# Side-chain preferences of a minibinder against a HicA family toxin

The binder covers a mixed surface on a HicA family addiction module toxin from candidate phyla bacteria: a lysine-rich helix, neighbouring strands with exposed aromatic rings, and a phenylalanine-rich loop near the C terminus. All structures and outcomes here are computed, so every verdict on binding is a prediction from a modelled interface, not a measurement.

Target sequence: MPKLYSARVIIKSFKKAGFYKVSQKGSHVKLKGFWRGKLQTIIIPNHKEVAMGTFQSILNQASMTLEEFLKVIFLPFFFKPEAFSQNL

Starting binder sequence: EEEEERKRRILRILFGLYLIVPAIAAIVFLRTKEAEEEGDEEAEDRLARRLNELRMMQHILEQMAEAVSQ

Folding the sequences together gives this model.
Amino acid sequence: MPKLYSARVIIKSFKKAGFYKVSQKGSHVKLKGFWRGKLQTIIIPNHKEVAMGTFQSILNQASMTLEEFLKVIFLPFFFKPEAFSQNL
Amino acid sequence: EEEEERKRRILRILFGLYLIVPAIAAIVFLRTKEAEEEGDEEAEDRLARRLNELRMMQHILEQMAEAVSQ
């Protein structure tokens, strides 16, 4: 179900995922955050309604799927014990 | 034999540390939501940086566990 989100909502959601604002240049906000073993950089256009294609592009910049994004803003931390499971 | 026991002991220590990280992260996440509801953008940014640091620490612990297991 596609929703149109405001830039404010998208930015606040990424902050809950551990992305933080590093700069704002005109109508664009740059965030950085550690995700999937890398420090990701995303650029969010500061619009009241962000088109779905633009939102998908932002997710791609963060190396996230929509499912991961929704999971992270609902349950912000993941638990991956499989690296330890054989030896516990 | 002895090496495998040593590896298991190290992995147990790493796992203990690994469990502490998400507990702290849950607290920071809740504080971030409170800051958002209060409109405190400086607190939001500060807490987001804390979450970022905790996610990095989690990754480091996972990498250490994999290195020990190999």

The 70-residue binder has two helices. The first lies along the target's loop, from F77 to L88, and reaches its K12 and K16. The second crosses target K15, Y20 and F34 before meeting the same loop. Each variant is made from the best design so far and compared with it.

1. The first variant combines R12S, N52W and Q58I. Binder R12 grazes target L88, while N52 and Q58 rest on target Y20 and F77 and hydrogen-bond to the backbone of F34 and F78, respectively. The combination is expected to hurt greatly and is dropped. No reliable bound arrangement emerges. Tryptophan's bulk or the loss of the bonding amides could be responsible, but the effects cannot be separated.

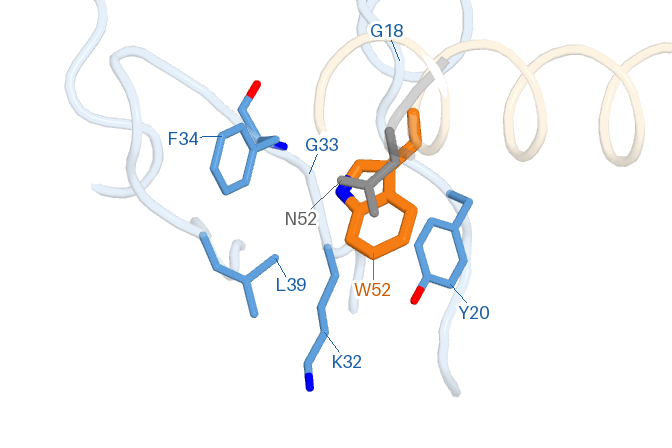
N52W near target Y20, G33 and F34, with the old side chain gray, the new one orange and target residues blue. In every panel, a dashed line is a polar contact in that particular model; the text follows the consensus of the predictions, so the two can differ.

2. P22H, E41D and D45N are made together. Binder P22 touches target F79, E41 has no steady partner, and D45 forms a salt bridge with target K15. The set is expected to help, and all three are carried forward. H22 retains F79, D41 brushes target K12 and K15, and N45 meets target K15, Y20 and K21, hydrogen-bonding to the K21 backbone. That bond is a plausible benefit, although this variant isolates no substitution.

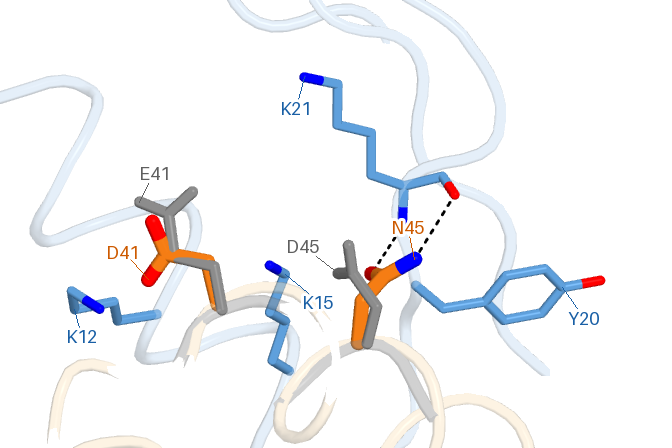
D45N and E41D with target K12, K15, Y20 and K21.

3. E44D shortens a binder side chain that pairs with target K12 and lies against K15. It is expected to hurt, so glutamate stays. The aspartate bridges to K15 instead, which suggests that the same charge on a shorter arm cannot span both lysines.

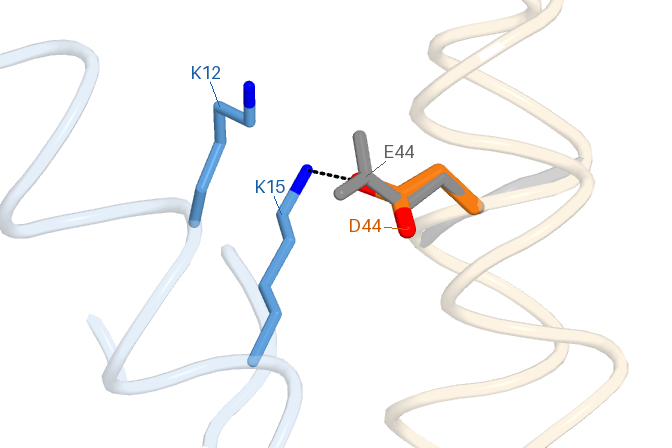
E44D with target K12 and K15.

4. L51Y replaces a binder leucine lying against target K16 and G18. This is expected to hurt badly and is discarded. The tyrosine keeps G18 but trades K16 for target F77, while binder H22 and F29 lose target F79 and L75. The larger ring probably disturbs how the loop settles on the first helix.

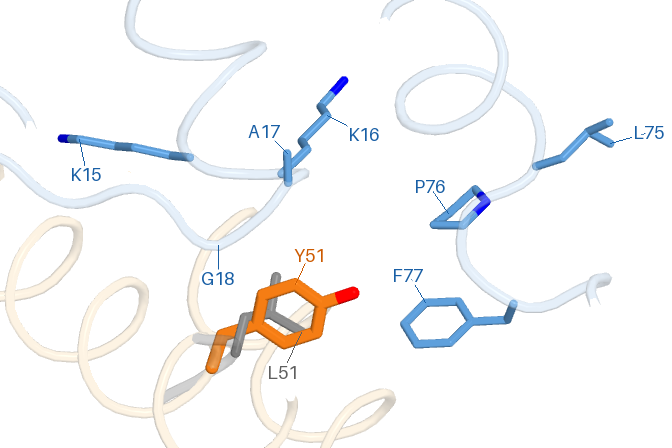
L51Y with target K16, G18 and F77.

5. Binder F15, on the first helix, rests against target F84. The substitution F15I is expected to hurt and is not kept. Isoleucine still reaches F84, but binder A65 loses target A83. A branched aliphatic group may support this end of the loop less well than a flat ring.

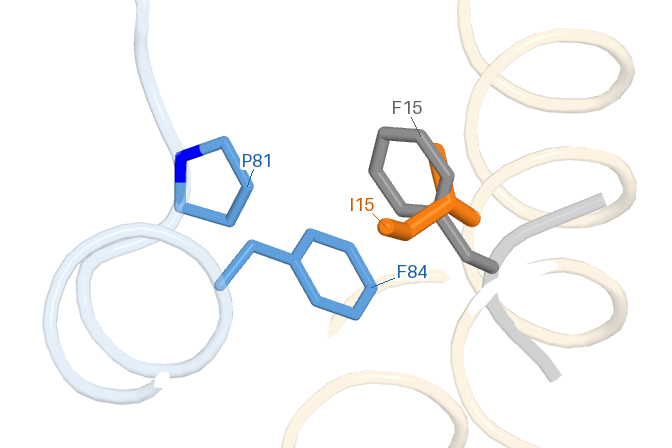
F15I with target P81 and F84.

6. S69N alters a serine near the binder's C terminus that only skims target A83. Little difference is expected, and serine is retained. Asparagine likewise only skims A83, apparently finding no hydrogen-bond partner. Elsewhere, binder E62 gains target P81, while the first helix loses contacts with target F79.

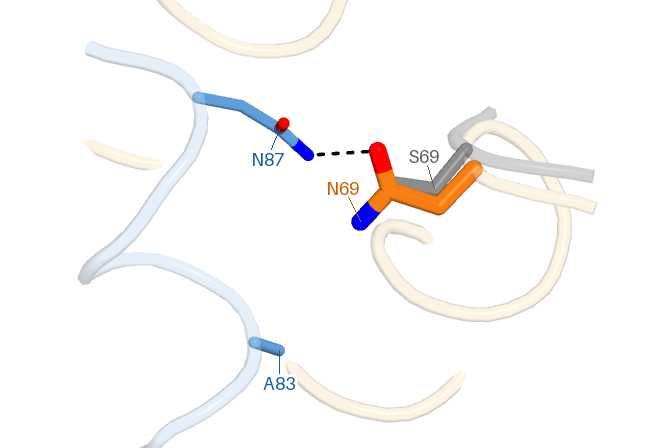
S69N with target A83 and N87.

7. N52G removes a binder side chain that touches target Y20 and G33 and hydrogen-bonds to the F34 backbone. The removal is expected to help and joins the best design so far. Glycine makes only glancing contact with target G18 and F34, while binder F29 gains target F77 and binder E44 loses its bridge to K12. Less bulk may let the helix settle better against the strands, though the contacts do not clearly explain the gain.

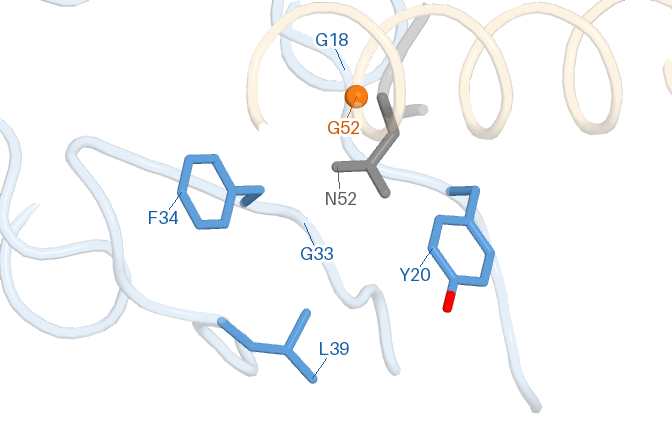
N52G with target G18, Y20, G33 and F34.

8. R50E reverses the charge of a second-helix residue with no lasting target contact. The expected effect is neutral, and arginine remains. Glutamate finds no partner either, so this position seems to lie outside the interface.

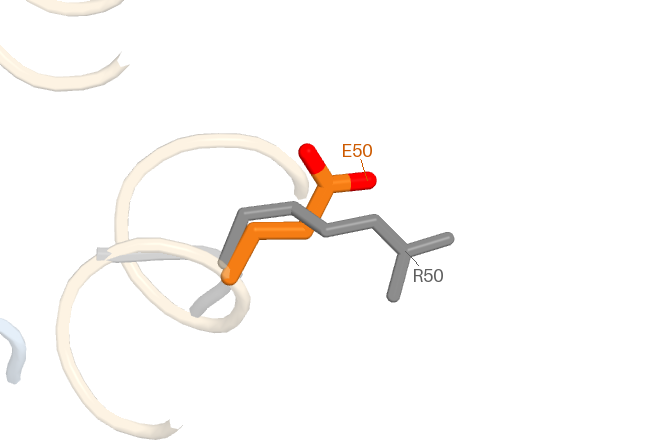
R50E, with no target residue close enough to be drawn.

9. L51Y is now made beside binder G52, in a design where the leucine touches target G18. The variant is expected to hurt binding and is set aside. Tyrosine reaches target A17 and F77, and binder R55 loses its contact and backbone hydrogen bond with A17. The ring appears to gain its place at a neighbour's expense.

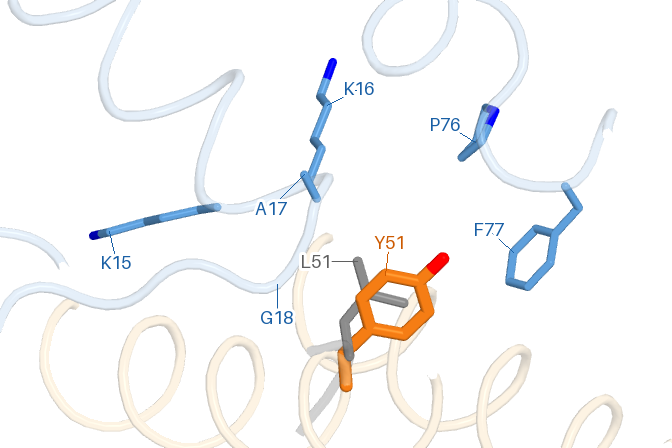
L51Y with target A17, G18 and F77.

10. This variant carries K33E, E36N and E62P. Binder K33 grazes target K16, E36 touches target K12 and pairs with K16, and E62 lies on target P81. Together they are expected neither to help nor to hurt, and none is adopted. E33 takes over the K16 salt bridge, N36 keeps K12, and P62 meets target P81 and F84. Moving the acid along the helix may simply replace one charge pair with an equivalent.

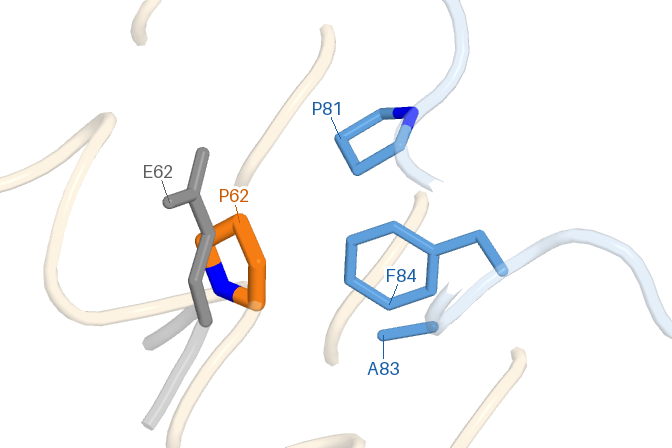
E62P with target P81, A83 and F84.

11. N45Y replaces the binder asparagine that lies against target Y20 and K21 and bonds to the K21 backbone. It is expected to hurt severely and is rejected. Tyrosine keeps only Y20, and the binder shifts on the target. The ring is probably too long to place a polar group where the amide sat.

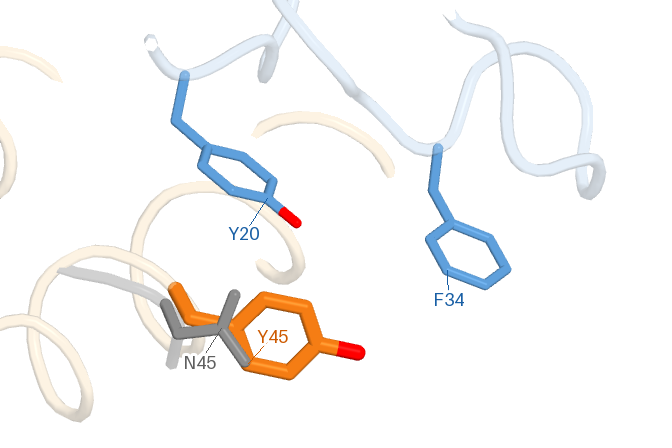
N45Y with target Y20 and F34, the old binder laid onto the new pose.

12. In the best design so far, binder H22 contacts target F77. H22F is expected to hurt, leaving histidine in place. Phenylalanine reaches both target F77 and F79, but binder L14, Y18 and F29 lose target F84, P81 and F77, respectively. A local gain in hydrophobic contact seems to cost fit along the rest of the loop.

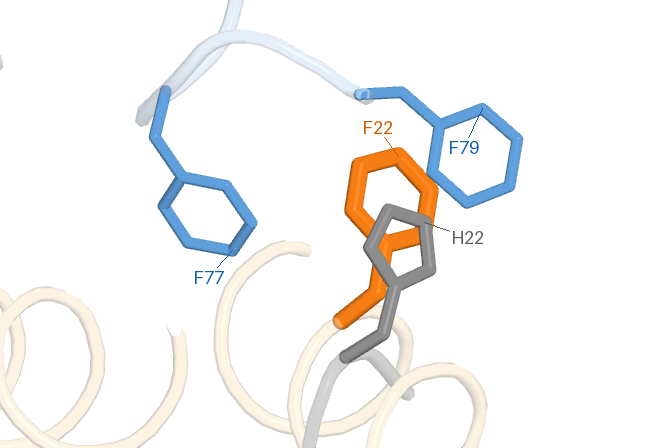
H22F with target F77 and F79.

13. S69N is made in the design containing G52, where binder S69 has no steady partner. Here it is expected to help, and it is carried forward. The asparagine hydrogen-bonds to target Q86 and the backbone of A83. Only N52G distinguishes this variant from variant 6, so glycine may have altered the seating enough to bring these partners within the amide's reach.

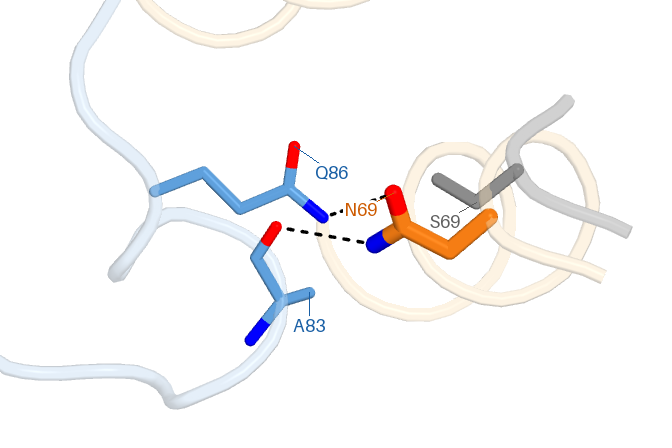
S69N with target A83 and Q86.

14. R49V changes a binder arginine lying against target Y20. Valine is expected to hurt considerably and is not adopted. It still touches Y20, but binder E44 loses its salt bridge with target K15. A short, branched side chain may cover the ring less well, and valine is also less suited to a helix.

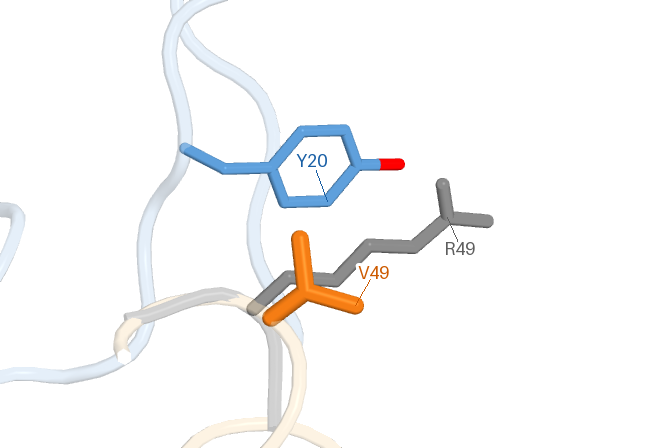
R49V with target Y20.

15. L51Y is introduced into the binder carrying N69, whose leucine still rests on target G18. It is expected to hurt, and leucine stays. Tyrosine contacts target K16, A17 and F77, while binder E36 switches its salt bridge from K16 to K12 and binder L11 loses target L88. As in the earlier backgrounds, the ring seems to fit only by rearranging other contacts.

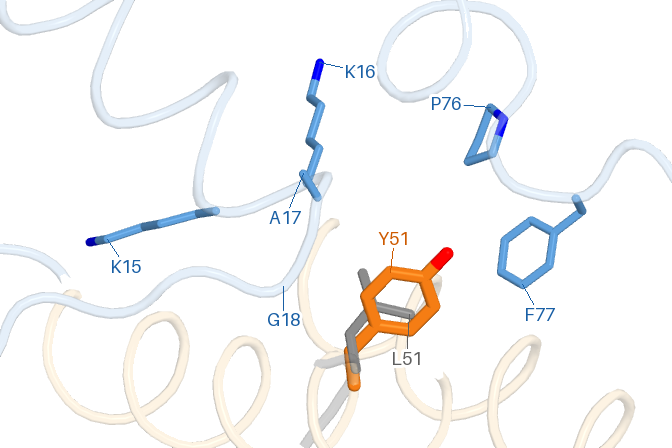
L51Y with target K16, A17, G18 and F77.

16. N45L puts a similarly sized hydrophobic group in place of the binder amide that touches target Y20 and bonds to the K21 backbone. The substitution is expected to hurt greatly and is dropped. The bound arrangement is too uncertain to assign contacts, but leucine's inability to form a side-chain hydrogen bond is a likely cause.

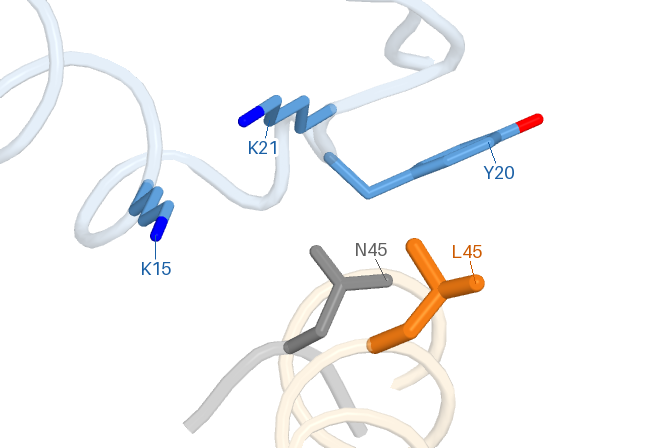
N45L with target K15, Y20 and K21.

17. Binder A65 sits against target F84. Enlarging it through A65L is expected to hurt, so alanine is retained. Leucine merely brushes target A83, and binder L14 and Y18 also lose F84. The small methyl group probably leaves room for that ring to lodge between the helices.

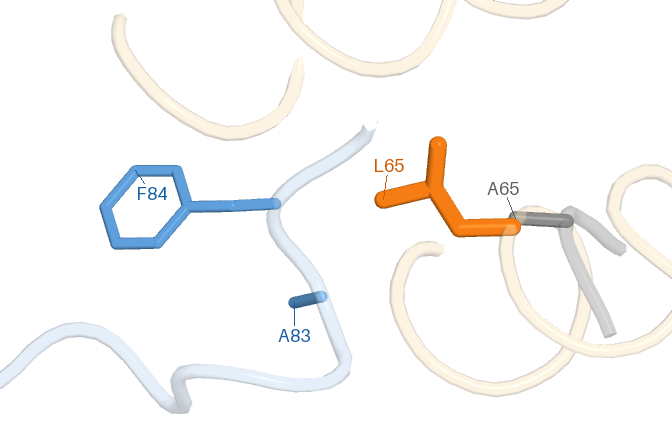
A65L with target A83 and F84.

18. F29Q replaces a binder ring that spans target K16, P76 and F77. The change is expected to hurt and goes no further. Glutamine holds only F77, and binder E36 moves its salt bridge from target K16 to K12. A narrow polar side chain presumably cannot cover the target's helix and loop together.

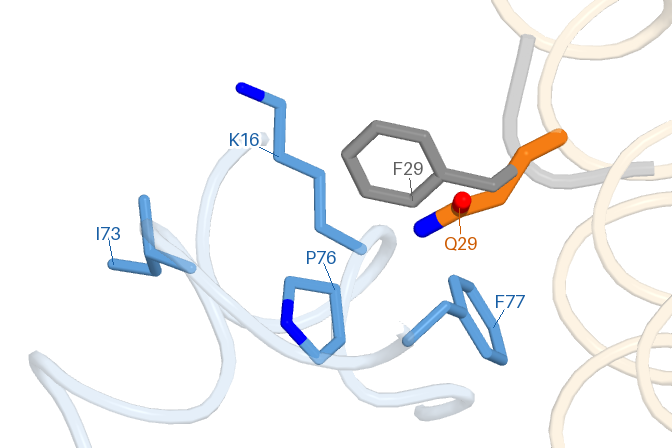
F29Q with target K16, P76 and F77.

19. N45D restores the starting residue where binder asparagine contacts target Y20 and K21 and bonds to the K21 backbone. The reversal is expected to hurt strongly, and asparagine stays. Aspartate gives up those contacts for a salt bridge with target K15. Like leucine, it has no side-chain hydrogen-bond donor, which may explain the loss. This isolated change supports a role for D45N in the gain of variant 2.

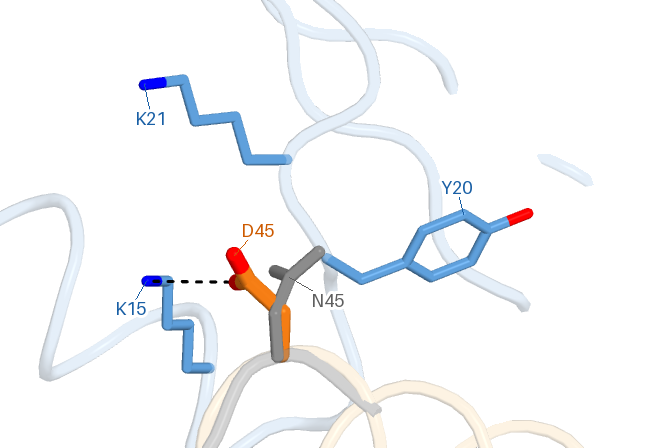
N45D with target K15, Y20 and K21.

The best design overall is variant 13, which carries P22H, E41D, D45N, N52G and S69N. It is predicted to bind far better than the starting design, and its interface is modelled with confidence.

Final binder sequence: EEEEERKRRILRILFGLYLIVHAIAAIVFLRTKEAEEEGDDEAENRLARRLGELRMMQHILEQMAEAVNQ

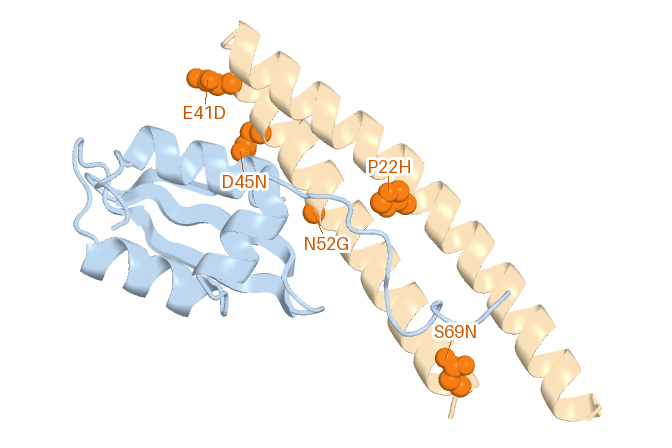
The final complex, with the target pale blue, the binder pale orange and side chains that differ from the start as orange spheres.

Along the target's strands, the predictions favor asparagine at binder position 45, where it bonds to the backbone of target K21. Aspartate, leucine and tyrosine are all expected to be far poorer. Nearby, the preferred binder residues are arginine at 49 against target Y20, leucine rather than tyrosine at 51, and glycine at 52. The target's lysine-rich helix is met by binder E36 and E44, with glutamate's length favored at 44. Binder position 50 appears indifferent to charge reversal.

Along the target's loop, the predictions favor phenylalanine at binder positions 15 and 29, histidine over phenylalanine at 22, and a small side chain at 65 beside target F84. Asparagine at 69 adds hydrogen bonds, with a benefit predicted only once G52 is present. The changes to avoid are shortening the side chains at 44 and 49, removing the rings at 15 and 29, and adding bulk at 22, 45, 51 or 65, where larger groups tend to displace contacts that the modelled interface already makes.